Student: An aspartate follows a pair of glycines in a loop of the nucleoid-associated protein B8063_04095. How does this antibody Fv approach it?

The target: MTDFSKILDKAKELEAKMKESQEKIKQIEVVGSSGGDAIKVTLNGDGEMTNIEIGDEILKEEKGIIQDLITAAHNNAKSQLKSKTSEEISKATGGFGIPGFKWPL

The starting design: VH: QLQLQESGPGLVKPSETLTLTCTVSGGSSKSRIYFWVWIRQPPGKGLEWIGHILGRGYKNYNPSLKSRVTVSVDTSKNQFSLKLNSVAATDTALYYCARSPAEDSGYAATIWGQGTLVTVSS VL: QSALTQPASVSGSPGQSITISCTGTSSDVGDLGYASWYQQHPGKAPELMIYKVSERPSGVSDRFSGSKSGNTASLTISGLQAEDEADYYCSSRAGKNTQVFGGGTKLTVL

In silico complex, binder last:
């Protein structure tokens, strides 16, 4: 009885912490950049691209250059989001990761 | 491992054009986008950034050299090149090629060639 | 004159910590939020030690650290070793799309 109750309480505590982390992750915003801030891409916590900022000087370049720099800025933002998401999960688990678990983005 | 190797003449006469080529060998990262960089170092002196080029031709130059410098890329040969017009004795230097990731907003050069000495002398 | 000023030389003894400064002298270099540091041994190509003020590339010892305050970036080397004797260059983005190097600092390990 006592040992089962303690296991159930720990499971409920973990569930609450994971739900709290999911709420914090939804509020994350990251900005990736490329080409010396010529292009900036914003991702939200769900990984959706919510903005692309293109500097006026880069708009004069060929479309292939602009496309490459958007790609690089997006990849930079995605790397940042992955790091911030992992940090939030780490806080919820007390610094212990759950092997094989992937945060739903 | 990716490697960069500079090549070109060791001796150039004043007022002539210096042309250097950097050959990229080893790894290839088609999913990453890079600036290809030229930097020089006069004997016994500090580093001077010359310019860089993104593979599709977006390029920027040191304002003090801009009127004399051209950087180009030949993706079919895995090479990029430096052309410096109207050289003088003050252009004598070790010339390095380097690579910097396009998503690094500071243009940090992560991989360098070994350098090639170019002497400008009559 | 470079837009980044470094001391010409610094020295330290094995085991000590030393700091090399890099100060922006032009508005083009901003607040040095993208400062990088390179180590160059005699006869060798430079090697990136720190980028983005404080980030270390894979393979660089954690004895090397970077920081900034105002318009000054700093490279700190802890646990100084003989092999750290080299020239050190800071670099920064100038404006949006160019770069500049500092004049270099010779580190002597006594």
């Amino acid at each position: 009885m006592t040992d089962f109750s303690k296991i159930l309480d720990k499971a409920k505590e973990l569930e609450a912490k994971m739900k709290e982390s999911q709420e914090k992750i939804k509020q994350i915003e990251v900005v990736g950049s490329s080409g010396g801030d010529a292009i900036k891409v914003t991702l939200n916590g769900d990984g959706e691209m919510t903005n692309i900022e293109i500097g006026d000087e880069i708009l004069k370049e060929e479309k292939g250059i602009i496309q490459d720099l958007i790609t690089a800025a997006h990849n930079n933002a995605k790397s940042q989001l992955k790091s911030k998401t992992s940090e939030e999960i780490s806080k919820a688990t007390g610094g212990f990761g759950i092997p094989g678990f992937k945060w739903p983005l | 491992q990716l490697q960069l190797q500079e090549s070109g003449p060791g001796l150039v006469k004043p007022s002539e054009t210096l042309t250097l080529t950097c050959t990229v060998s080893g790894g290839s990262s088609k999913s990453r986008i890079y600036f290809w960089v030229w930097i020089r170092q006069p004997p016994g002196k500090g580093l001077e950034w010359i310019g860089h080029i993104l593979g599709r031709g977006y390029k920027n130059y040191n304002p003090s050299l801009k009127s004399r410098v051209t950087v180009s890329v030949d993706t079919s040969k895995n090479q990029f090149s430096l052309k410096l017009n109207s050289v003088a004795a003050t252009d004598t230097a070790l010339y390095y090629c380097a690579r910097s990731p396009a998503e690094d907003s500071g243009y940090a050069a992560t991989i360098w060639g070994q350098g090639t000495l170019v002497t400008v002398s009559s | 004159q470079s837009a980044l000023t470094q001391p010409a030389s610094v020295s330290g003894s094995p085991g000590q910590s030393i700091t090399i400064s890099c100060t922006g002298t032009s508005s083009d270099v901003g607040d040095l939020g993208y400062a990088s540091w390179y180590q160059q041994h005699p006869g060798k190509a430079p090697e990136l030690m720190i980028y983005k003020v404080s980030e270390r590339p894979s393979g660089v010892s954690d004895r090397f650290s970077g920081s900034k305050s105002g318009n000054t970036a700093s490279l700190t080397i802890s646990g100084l070793q003989a092999e750290d004797e080299a020239d050190y260059y800071c670099s920064s983005r100038a404006g949006k799309n160019t770069q500049v190097f500092g004049g270099g600092t010779k580190l002597t390990v006594l």

Tutor: Every structure and outcome here is computed rather than measured. Antibody residues carry H: or L: for the heavy or light chain, target residues have no prefix, and numbering is sequential along each chain.

Your aspartate, Asp37, forms a salt bridge with L:Arg93 and hydrogen bonds with L:Tyr34 and H:Ser105. Beside it, Gly35 and Gly36 offer bare backbone: H:Phe35 and H:Tyr107 lie against this stretch, and H:Ala102 bonds to Gly35, backbone to backbone. On the neighbouring helical surface, H:Ile33 meets Asp68, H:Leu54 meets Leu69, and H:Tyr58 sits among Ile58, Glu61 and Ile65.

Student: Should H:S31L + H:R56H be avoided?

Tutor: No, predicted binding improves, and this becomes the baseline. In CDR-H1, H:Ser31 only grazes Asn75, and leucine finds no lasting partner. In CDR-H2, H:His56 gains a hydrogen bond from its backbone to Glu61, as does H:Gly57. The pose shifts, bringing H:Tyr58 onto Ala38 and Glu57 and off Ile65, while H:Leu54 leaves Leu69. The new seating may explain the gain, but neither mutation can be credited alone.

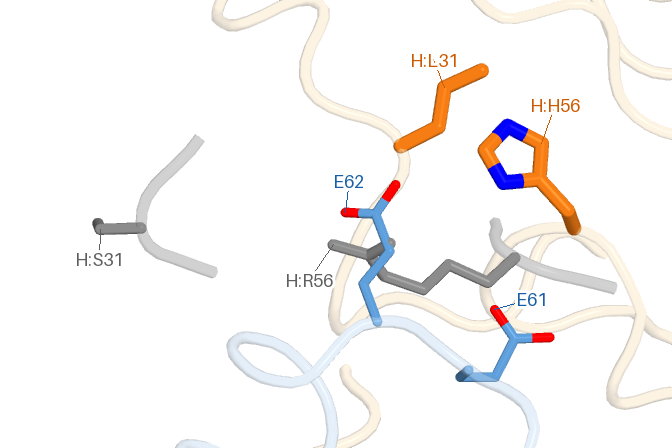
H:R56H and H:S31L with Glu61 and Glu62, the old binder laid onto the new pose, with old side chains gray, new ones orange and target residues blue. The close-ups each come from a single predicted structure, whose polar contacts are dashed; only those that persist from model to model count as bonds in the text.

Student: Weaker or stronger: the binder with H:H56R + L:K96D?

Tutor: Weaker, by prediction. The restored arginine lacks the backbone bond to Glu61, and H:Ser105 loses its bonds to the backbone of Ser34 and Gly36. Neither L:Lys96 in CDR-L3 nor its replacement steadily touches the target, though added negative charge may suit this acidic site poorly.

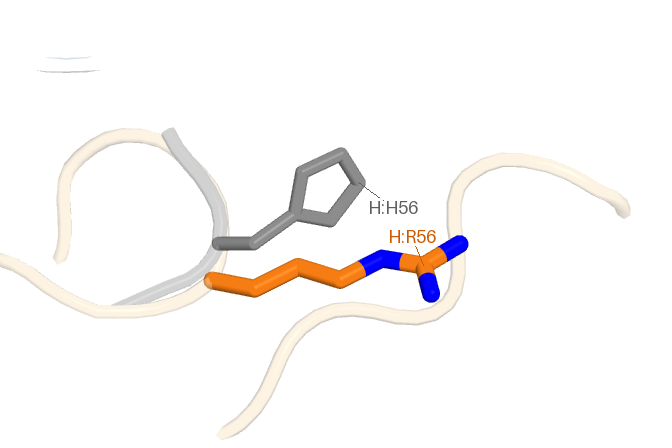
H:H56R, with the old binder laid onto the new pose and no target residue near enough to draw.

Student: Does H:H56N + H:Y58H weaken or strengthen the grip?

Tutor: It greatly weakens the predicted grip, leaving no reliable pose. Both original residues bond to Glu61 through their backbones, and H:Tyr58 also covers Ala38, Glu57, Ile58 and Glu61. A smaller, more polar histidine may fill that partly nonpolar patch badly.

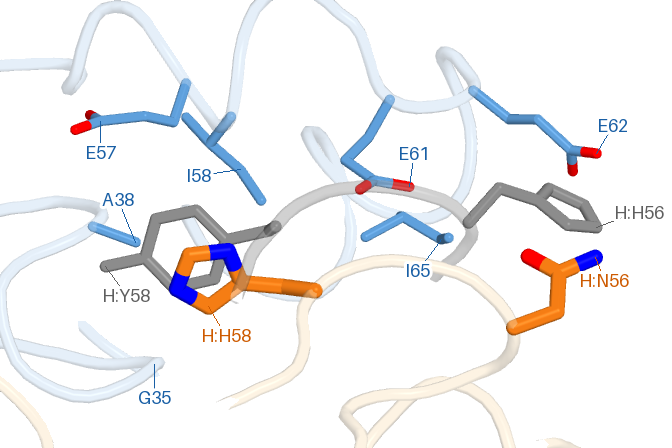
H:Y58H and H:H56N with target residues including Ala38, Glu57, Ile58 and Glu61.

Student: Is H:R32H + H:E103V something I'd regret ordering?

Tutor: Probably; predicted binding gets worse. In CDR-H1, H:His32 keeps the arginine's contact with Ile65 and adds a hydrogen bond to Asp68. In CDR-H3, H:Glu103 touches Ala72 and bonds through its backbone to Asn76, whereas valine rests against Ser34 and Asn76. H:Leu54 regains Leu69, but H:Ser105 loses bonds to Ser33 and Ser34. Which mutation costs more is unclear.

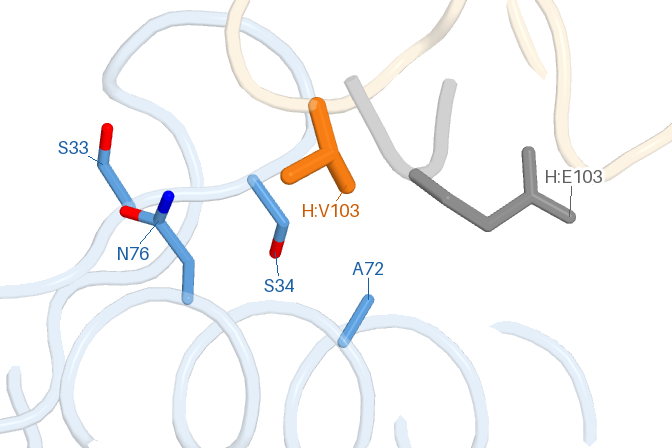
H:E103V with Ser33, Ser34, Ala72 and Asn76.

Student: Is H:A102M + L:R93K harmful or helpful?

Tutor: Harmful, the prediction suggests. Methionine keeps the backbone bond to Gly35 and reaches Asp68 and Leu69, but H:Ile33 and H:Glu103 lose their helix contacts. Lysine only brushes Asp37, where arginine makes a salt bridge. Arginine's longer reach and forked tip may matter more than the contacts gained elsewhere.

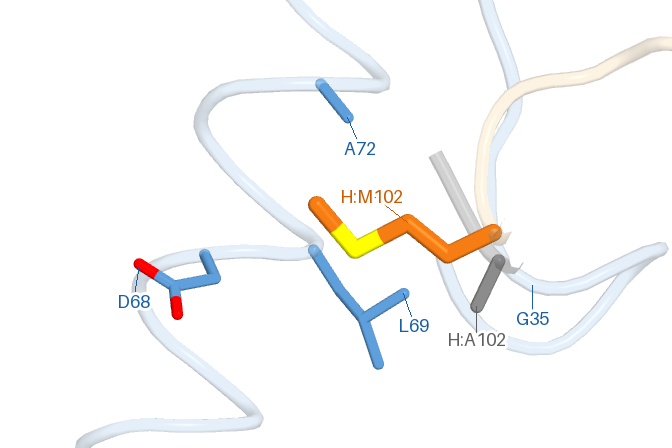
H:A102M with Gly35, Asp68, Leu69 and Ala72.

Student: Should I avoid H:H56R + H:G57Y + H:K59T + H:E103V?

Tutor: No, it boosts computed binding and becomes the baseline. H:Tyr57 keeps glycine's backbone bond to Glu61 and lays a ring against Lys60 and Glu61, whose side chains have nonpolar stems. H:Arg56 keeps its backbone bond this time, and H:Thr59, like the lysine, has no steady partner. H:Val103 again trades Ala72 for Ser34, while H:Leu54 regains Leu69. Since H:H56R and H:E103V each appear in an earlier losing variant, the ring is a plausible contributor, though it is not isolated.

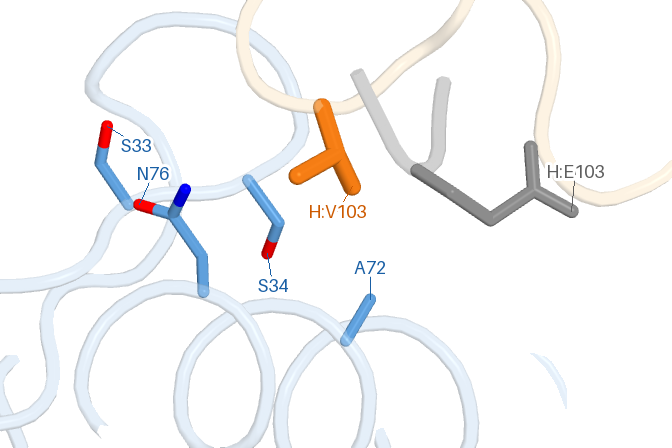
H:E103V beside Ser33, Ser34, Ala72 and Asn76.

Student: Weaker or stronger with H:Y58N + H:A102H + H:V103N + H:Y107Q?

Tutor: Far weaker in the prediction, with no trustworthy placement. The variant removes the H:Tyr58 ring from Ala38, Glu57 and Ile58, the H:Tyr107 ring from Gly36, and the valine from Ser34 and Asn76, while adding bulk beside Gly35. Polar amides probably cannot replace so much packing.

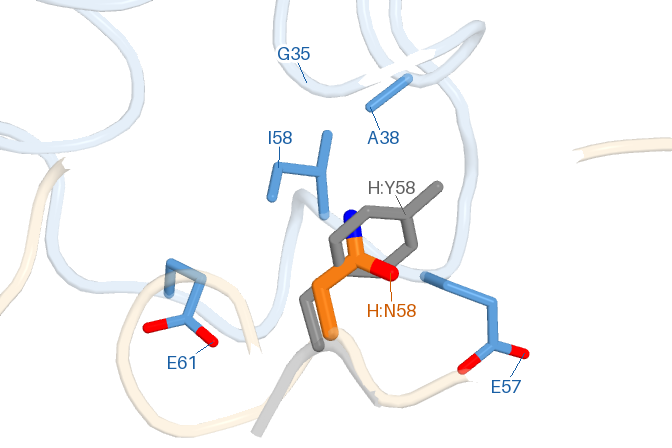
H:Y58N laid onto the baseline pose, with Gly35, Ala38, Glu57, Ile58 and Glu61.

Student: Does H:L54N + H:Y58N loosen or tighten the hold?

Tutor: It loosens the modelled hold drastically, and no dependable pose emerges. In the baseline, these CDR-H2 residues cover Leu69 and the patch around Ile58. Short, polar asparagines would be poor partners for those hydrophobic side chains.

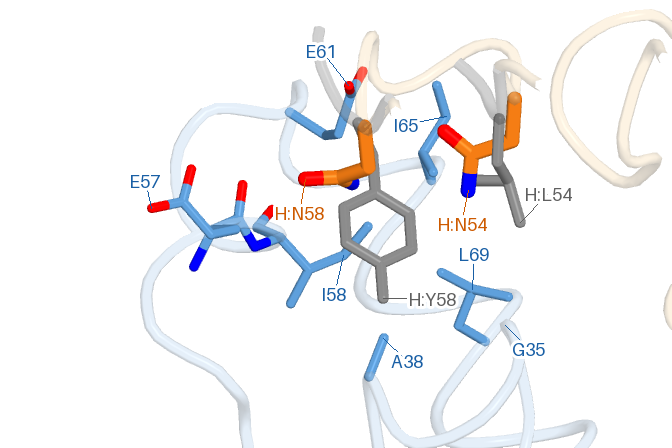
H:Y58N and H:L54N laid onto the baseline pose, with target residues including Ala38, Ile58, Ile65 and Leu69.

Student: Would I regret ordering H:Y57N + H:A102H + H:V103S + L:R93K?

Tutor: Probably; expected binding drops, and the antibody docks differently. H:Asn57 leaves Lys60 and Glu61 and merely skims Asn76. H:His102 abandons Gly35 for Glu62, Gly64 and Ile65, while H:Ser103 bonds to Asp68. Lysine again fails to reproduce the Asp37 salt bridge. The new contacts seem not to repay the lost hold on the glycine loop.

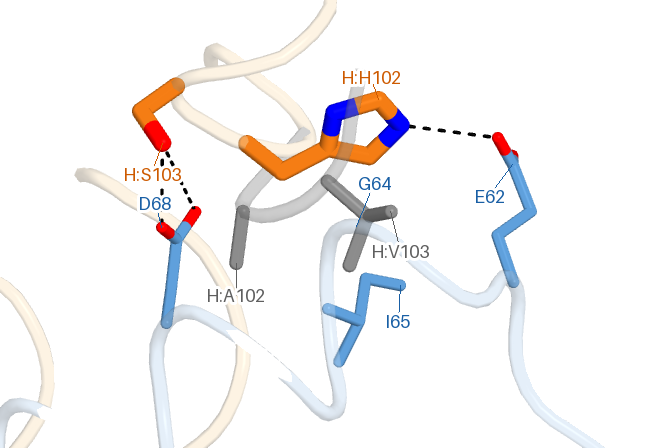
H:A102H and H:V103S with Glu62, Gly64, Ile65 and Asp68, the old binder laid onto the new pose.

Student: Harmful or helpful: H:F35L + H:G55S + H:Y57R + L:N97H?

Tutor: Very harmful to predicted binding; the antibody cannot be placed with confidence. It gives up the rings against Gly35 and against Lys60 and Glu61, plus the asparagine that bonds to the backbone of Asp37. H:Gly55 lies just within reach of Glu61 and Ile65, so even serine might crowd it. Any of these could contribute.

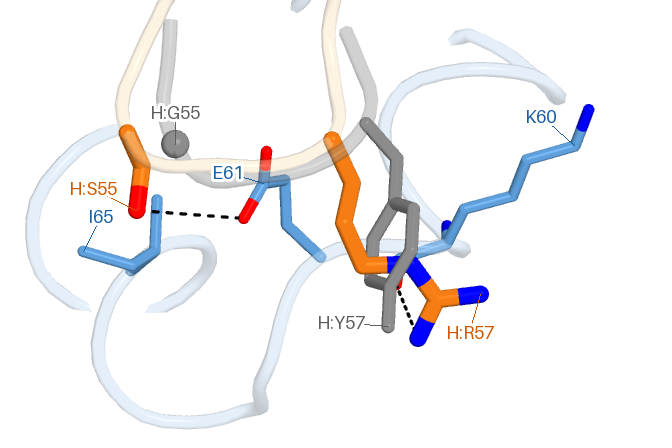
H:Y57R and H:G55S with Lys60, Glu61 and Ile65.

Student: Should H:F35H + H:Y58F be avoided?

Tutor: Not necessarily; it is predicted to be about neutral, so the baseline stays. Histidine still lies against Gly35, and phenylalanine keeps tyrosine's packing and backbone bond to Glu61. L:Lys96 gains a salt bridge to Glu57, while H:Val103 slips off Ser34. Flat rings seem to be what these positions need, with the tyrosine hydroxyl dispensable here.

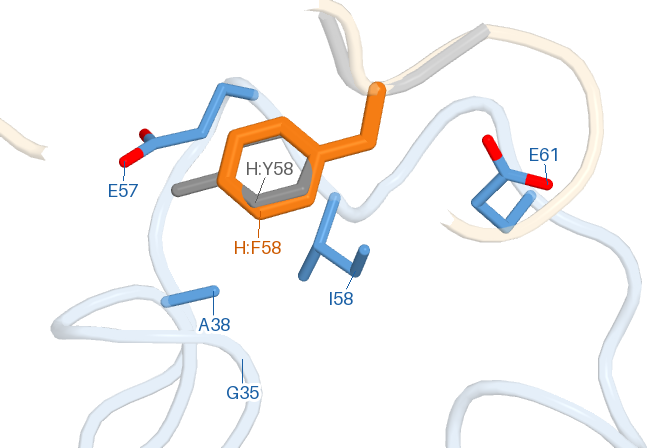
H:Y58F with Gly35, Ala38, Glu57, Ile58 and Glu61.

Student: Is the binder weaker or stronger with H:R32T + H:L54D?

Tutor: Much weaker, as modelled, with no convincing pose. In the baseline, H:Arg32 pairs with Asp68, bonds to the backbone of Gly64 and leans on Ile65. Threonine has neither its charge nor its reach. Aspartate meanwhile replaces the hydrophobic partner of Leu69 with a negative charge near an acidic surface, probably compounding the loss.

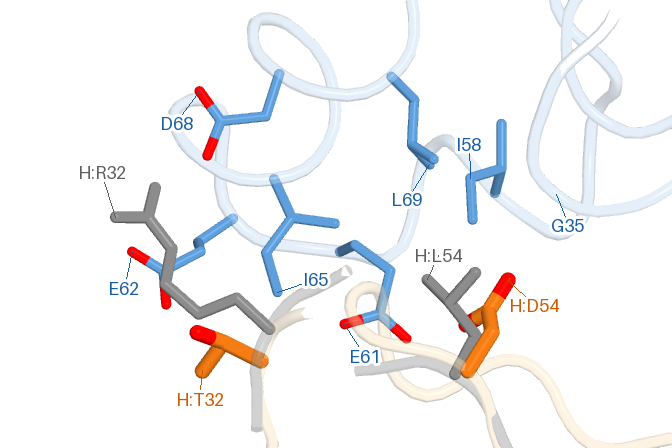
H:R32T and H:L54D laid onto the baseline pose, with target residues including Ile65, Asp68 and Leu69.

Student: Does H:Y58N + L:N97M weaken or strengthen the grip?

Tutor: It sharply weakens the computed grip, and the pose becomes uncertain. The ring over Ala38, Glu57 and Ile58 is gone, and methionine lacks the amide that L:Asn97 offers the Asp37 backbone. Given that phenylalanine is tolerated, losing the ring is a recurring suspect.

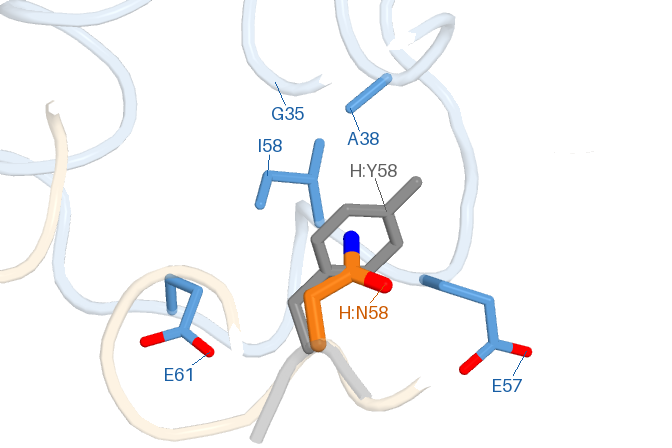
H:Y58N on the baseline pose, beside Gly35, Ala38, Glu57, Ile58 and Glu61.

Student: Binding-wise, would I regret H:F35T + H:Y57R + H:Y58N + H:Y107P?

Tutor: Very likely; predicted binding is far worse, without a credible pose. Aromatic contacts disappear from both the glycine loop and the stretch from Glu57 to Glu61. Proline may also distort CDR-H3, but the effects cannot be separated.

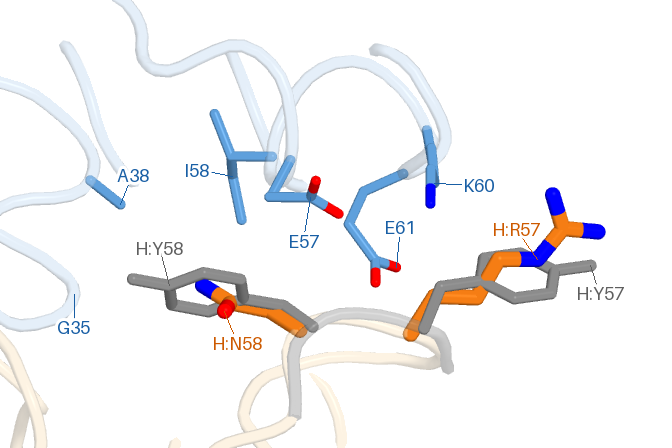
H:Y58N and H:Y57R laid onto the baseline pose, with target residues including Glu57, Ile58, Lys60 and Glu61.

Student: Is H:R56Q + H:D104I harmful or helpful?

Tutor: Harmful, going by the prediction. Glutamine keeps the backbone bond to Glu61 but removes a positive charge. H:Asp104 only grazes Asn76, and isoleucine has no steady contact, yet neighbouring H:Val103 loses Ser34 and Asn76. The aspartate may help shape CDR-H3.

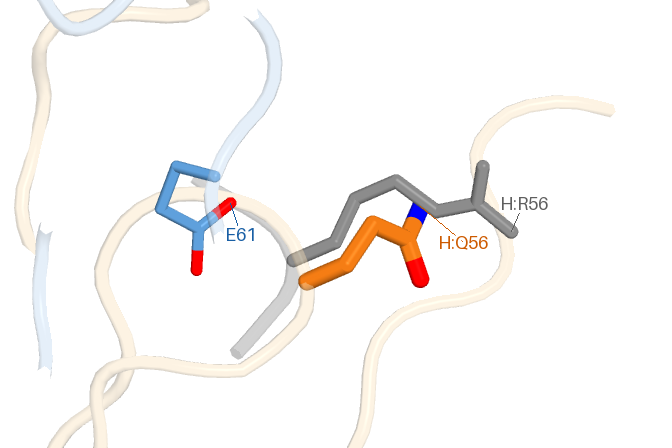
H:R56Q with Glu61.

Student: Should I steer clear of H:F35Q + H:G55R?

Tutor: Yes, modelled binding falls steeply, and no pose is reliable. Glutamine removes the flat face against Gly35, while arginine adds bulk where glycine approaches Glu61 and Ile65. Lost packing and crowding are both plausible, as in the earlier variant that changes both positions.

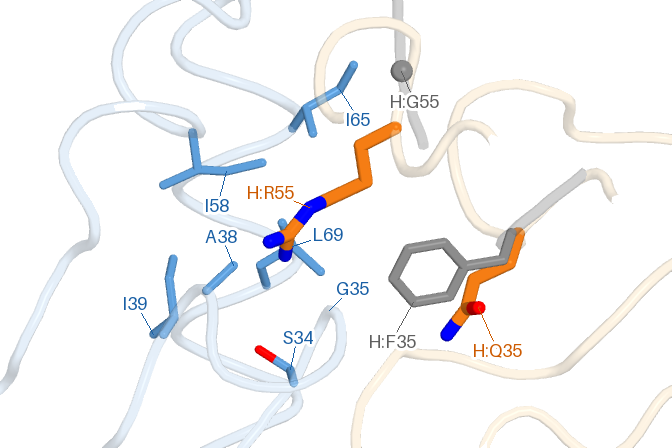
H:G55R and H:F35Q laid onto the baseline pose, with target residues including Gly35, Ile58, Ile65 and Leu69.

Student: Weaker or stronger: the binder with H:R56K + H:D104S?

Tutor: Far weaker by prediction, with no settled pose. H:Arg56 bonds to Glu61 through its backbone, which lysine could also do, and H:Asp104 hardly reaches Asn76, so the contacts do not explain the size of the drop. Both variants replacing that aspartate lose, but both also change H:Arg56.

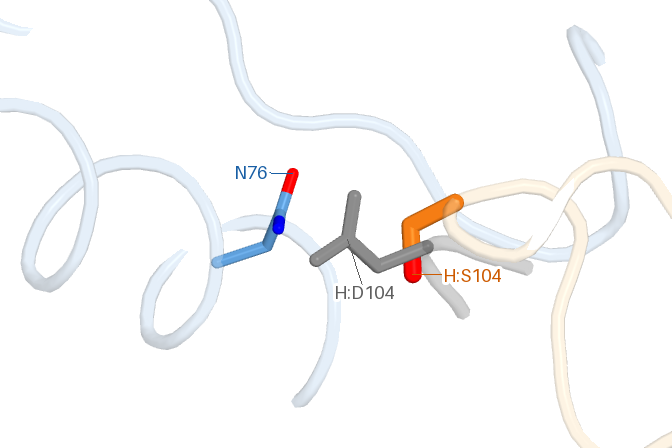
H:D104S laid onto the baseline pose, with Asn76.

Student: Does H:L31S + H:N60H weaken or strengthen the hold?

Tutor: It strengthens the predicted hold and becomes the baseline. The restored H:Ser31, like the leucine, has no lasting contact. H:Asn60 has none either, but histidine there hydrogen-bonds to Glu57, and H:Tyr58 gains a bond to the backbone of Ala38. That points to the histidine extending the CDR-H2 interface, although it is not tested alone.

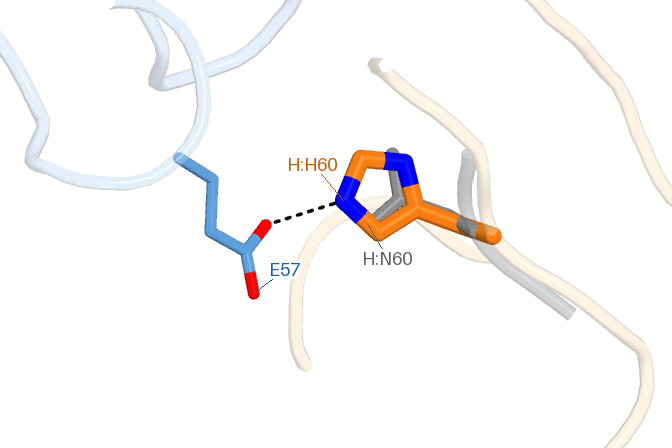
H:N60H with Glu57.

Student: Which design comes out best overall?

Tutor: That one, which differs from the start by H:G57Y + H:K59T + H:N60H + H:E103V. Its predicted binding is far better than the starting design's, with moderate confidence in the interface.

Its sequence: VH: QLQLQESGPGLVKPSETLTLTCTVSGGSSKSRIYFWVWIRQPPGKGLEWIGHILGRYYTHYNPSLKSRVTVSVDTSKNQFSLKLNSVAATDTALYYCARSPAVDSGYAATIWGQGTLVTVSS VL: QSALTQPASVSGSPGQSITISCTGTSSDVGDLGYASWYQQHPGKAPELMIYKVSERPSGVSDRFSGSKSGNTASLTISGLQAEDEADYYCSSRAGKNTQVFGGGTKLTVL

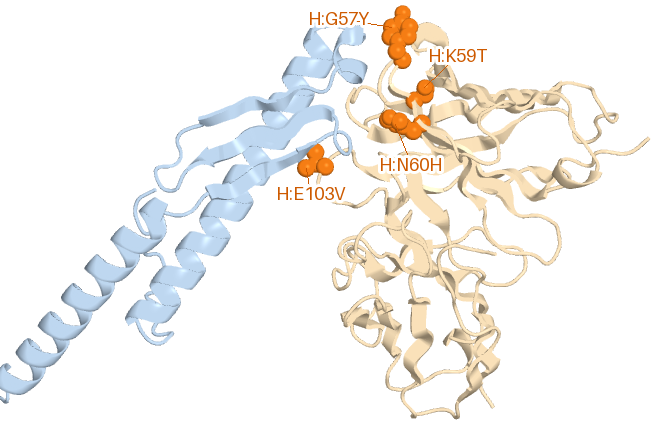
The whole final complex, with the target pale blue, the binder pale orange and side chains that differ from the start as orange spheres.

Student: So what does this target want from a binder?

Tutor: Mutations always come in groups here, so each preference is an inference. At the glycine loop, the predictions favor flat rings, H:Phe35 and H:Tyr107, with small H:Ala102 bonding to Gly35. Asp37 takes a salt bridge from L:Arg93 and a hydrogen bond to its backbone from L:Asn97.

From Glu57 to Glu61, they favor aromatic H:Tyr57 and H:Tyr58, CDR-H2 backbone bonds to Glu61, and a hydrogen-bonding partner for Glu57, such as H:His60. Along the following helix, they favor positive H:Arg32 at Asp68 and hydrophobic H:Ile33 and H:Leu54 at Leu69, with H:Val103 accommodated against Asn76.

The ring swaps H:F35H + H:Y58F are tolerated. The predictions argue against removing those rings, putting asparagine or histidine in place of H:Tyr58, making H:Leu54 polar, enlarging H:Gly55 or H:Ala102, and substituting lysine for L:Arg93. They also favor leaving H:Asp104 alone, however little of the target it touches.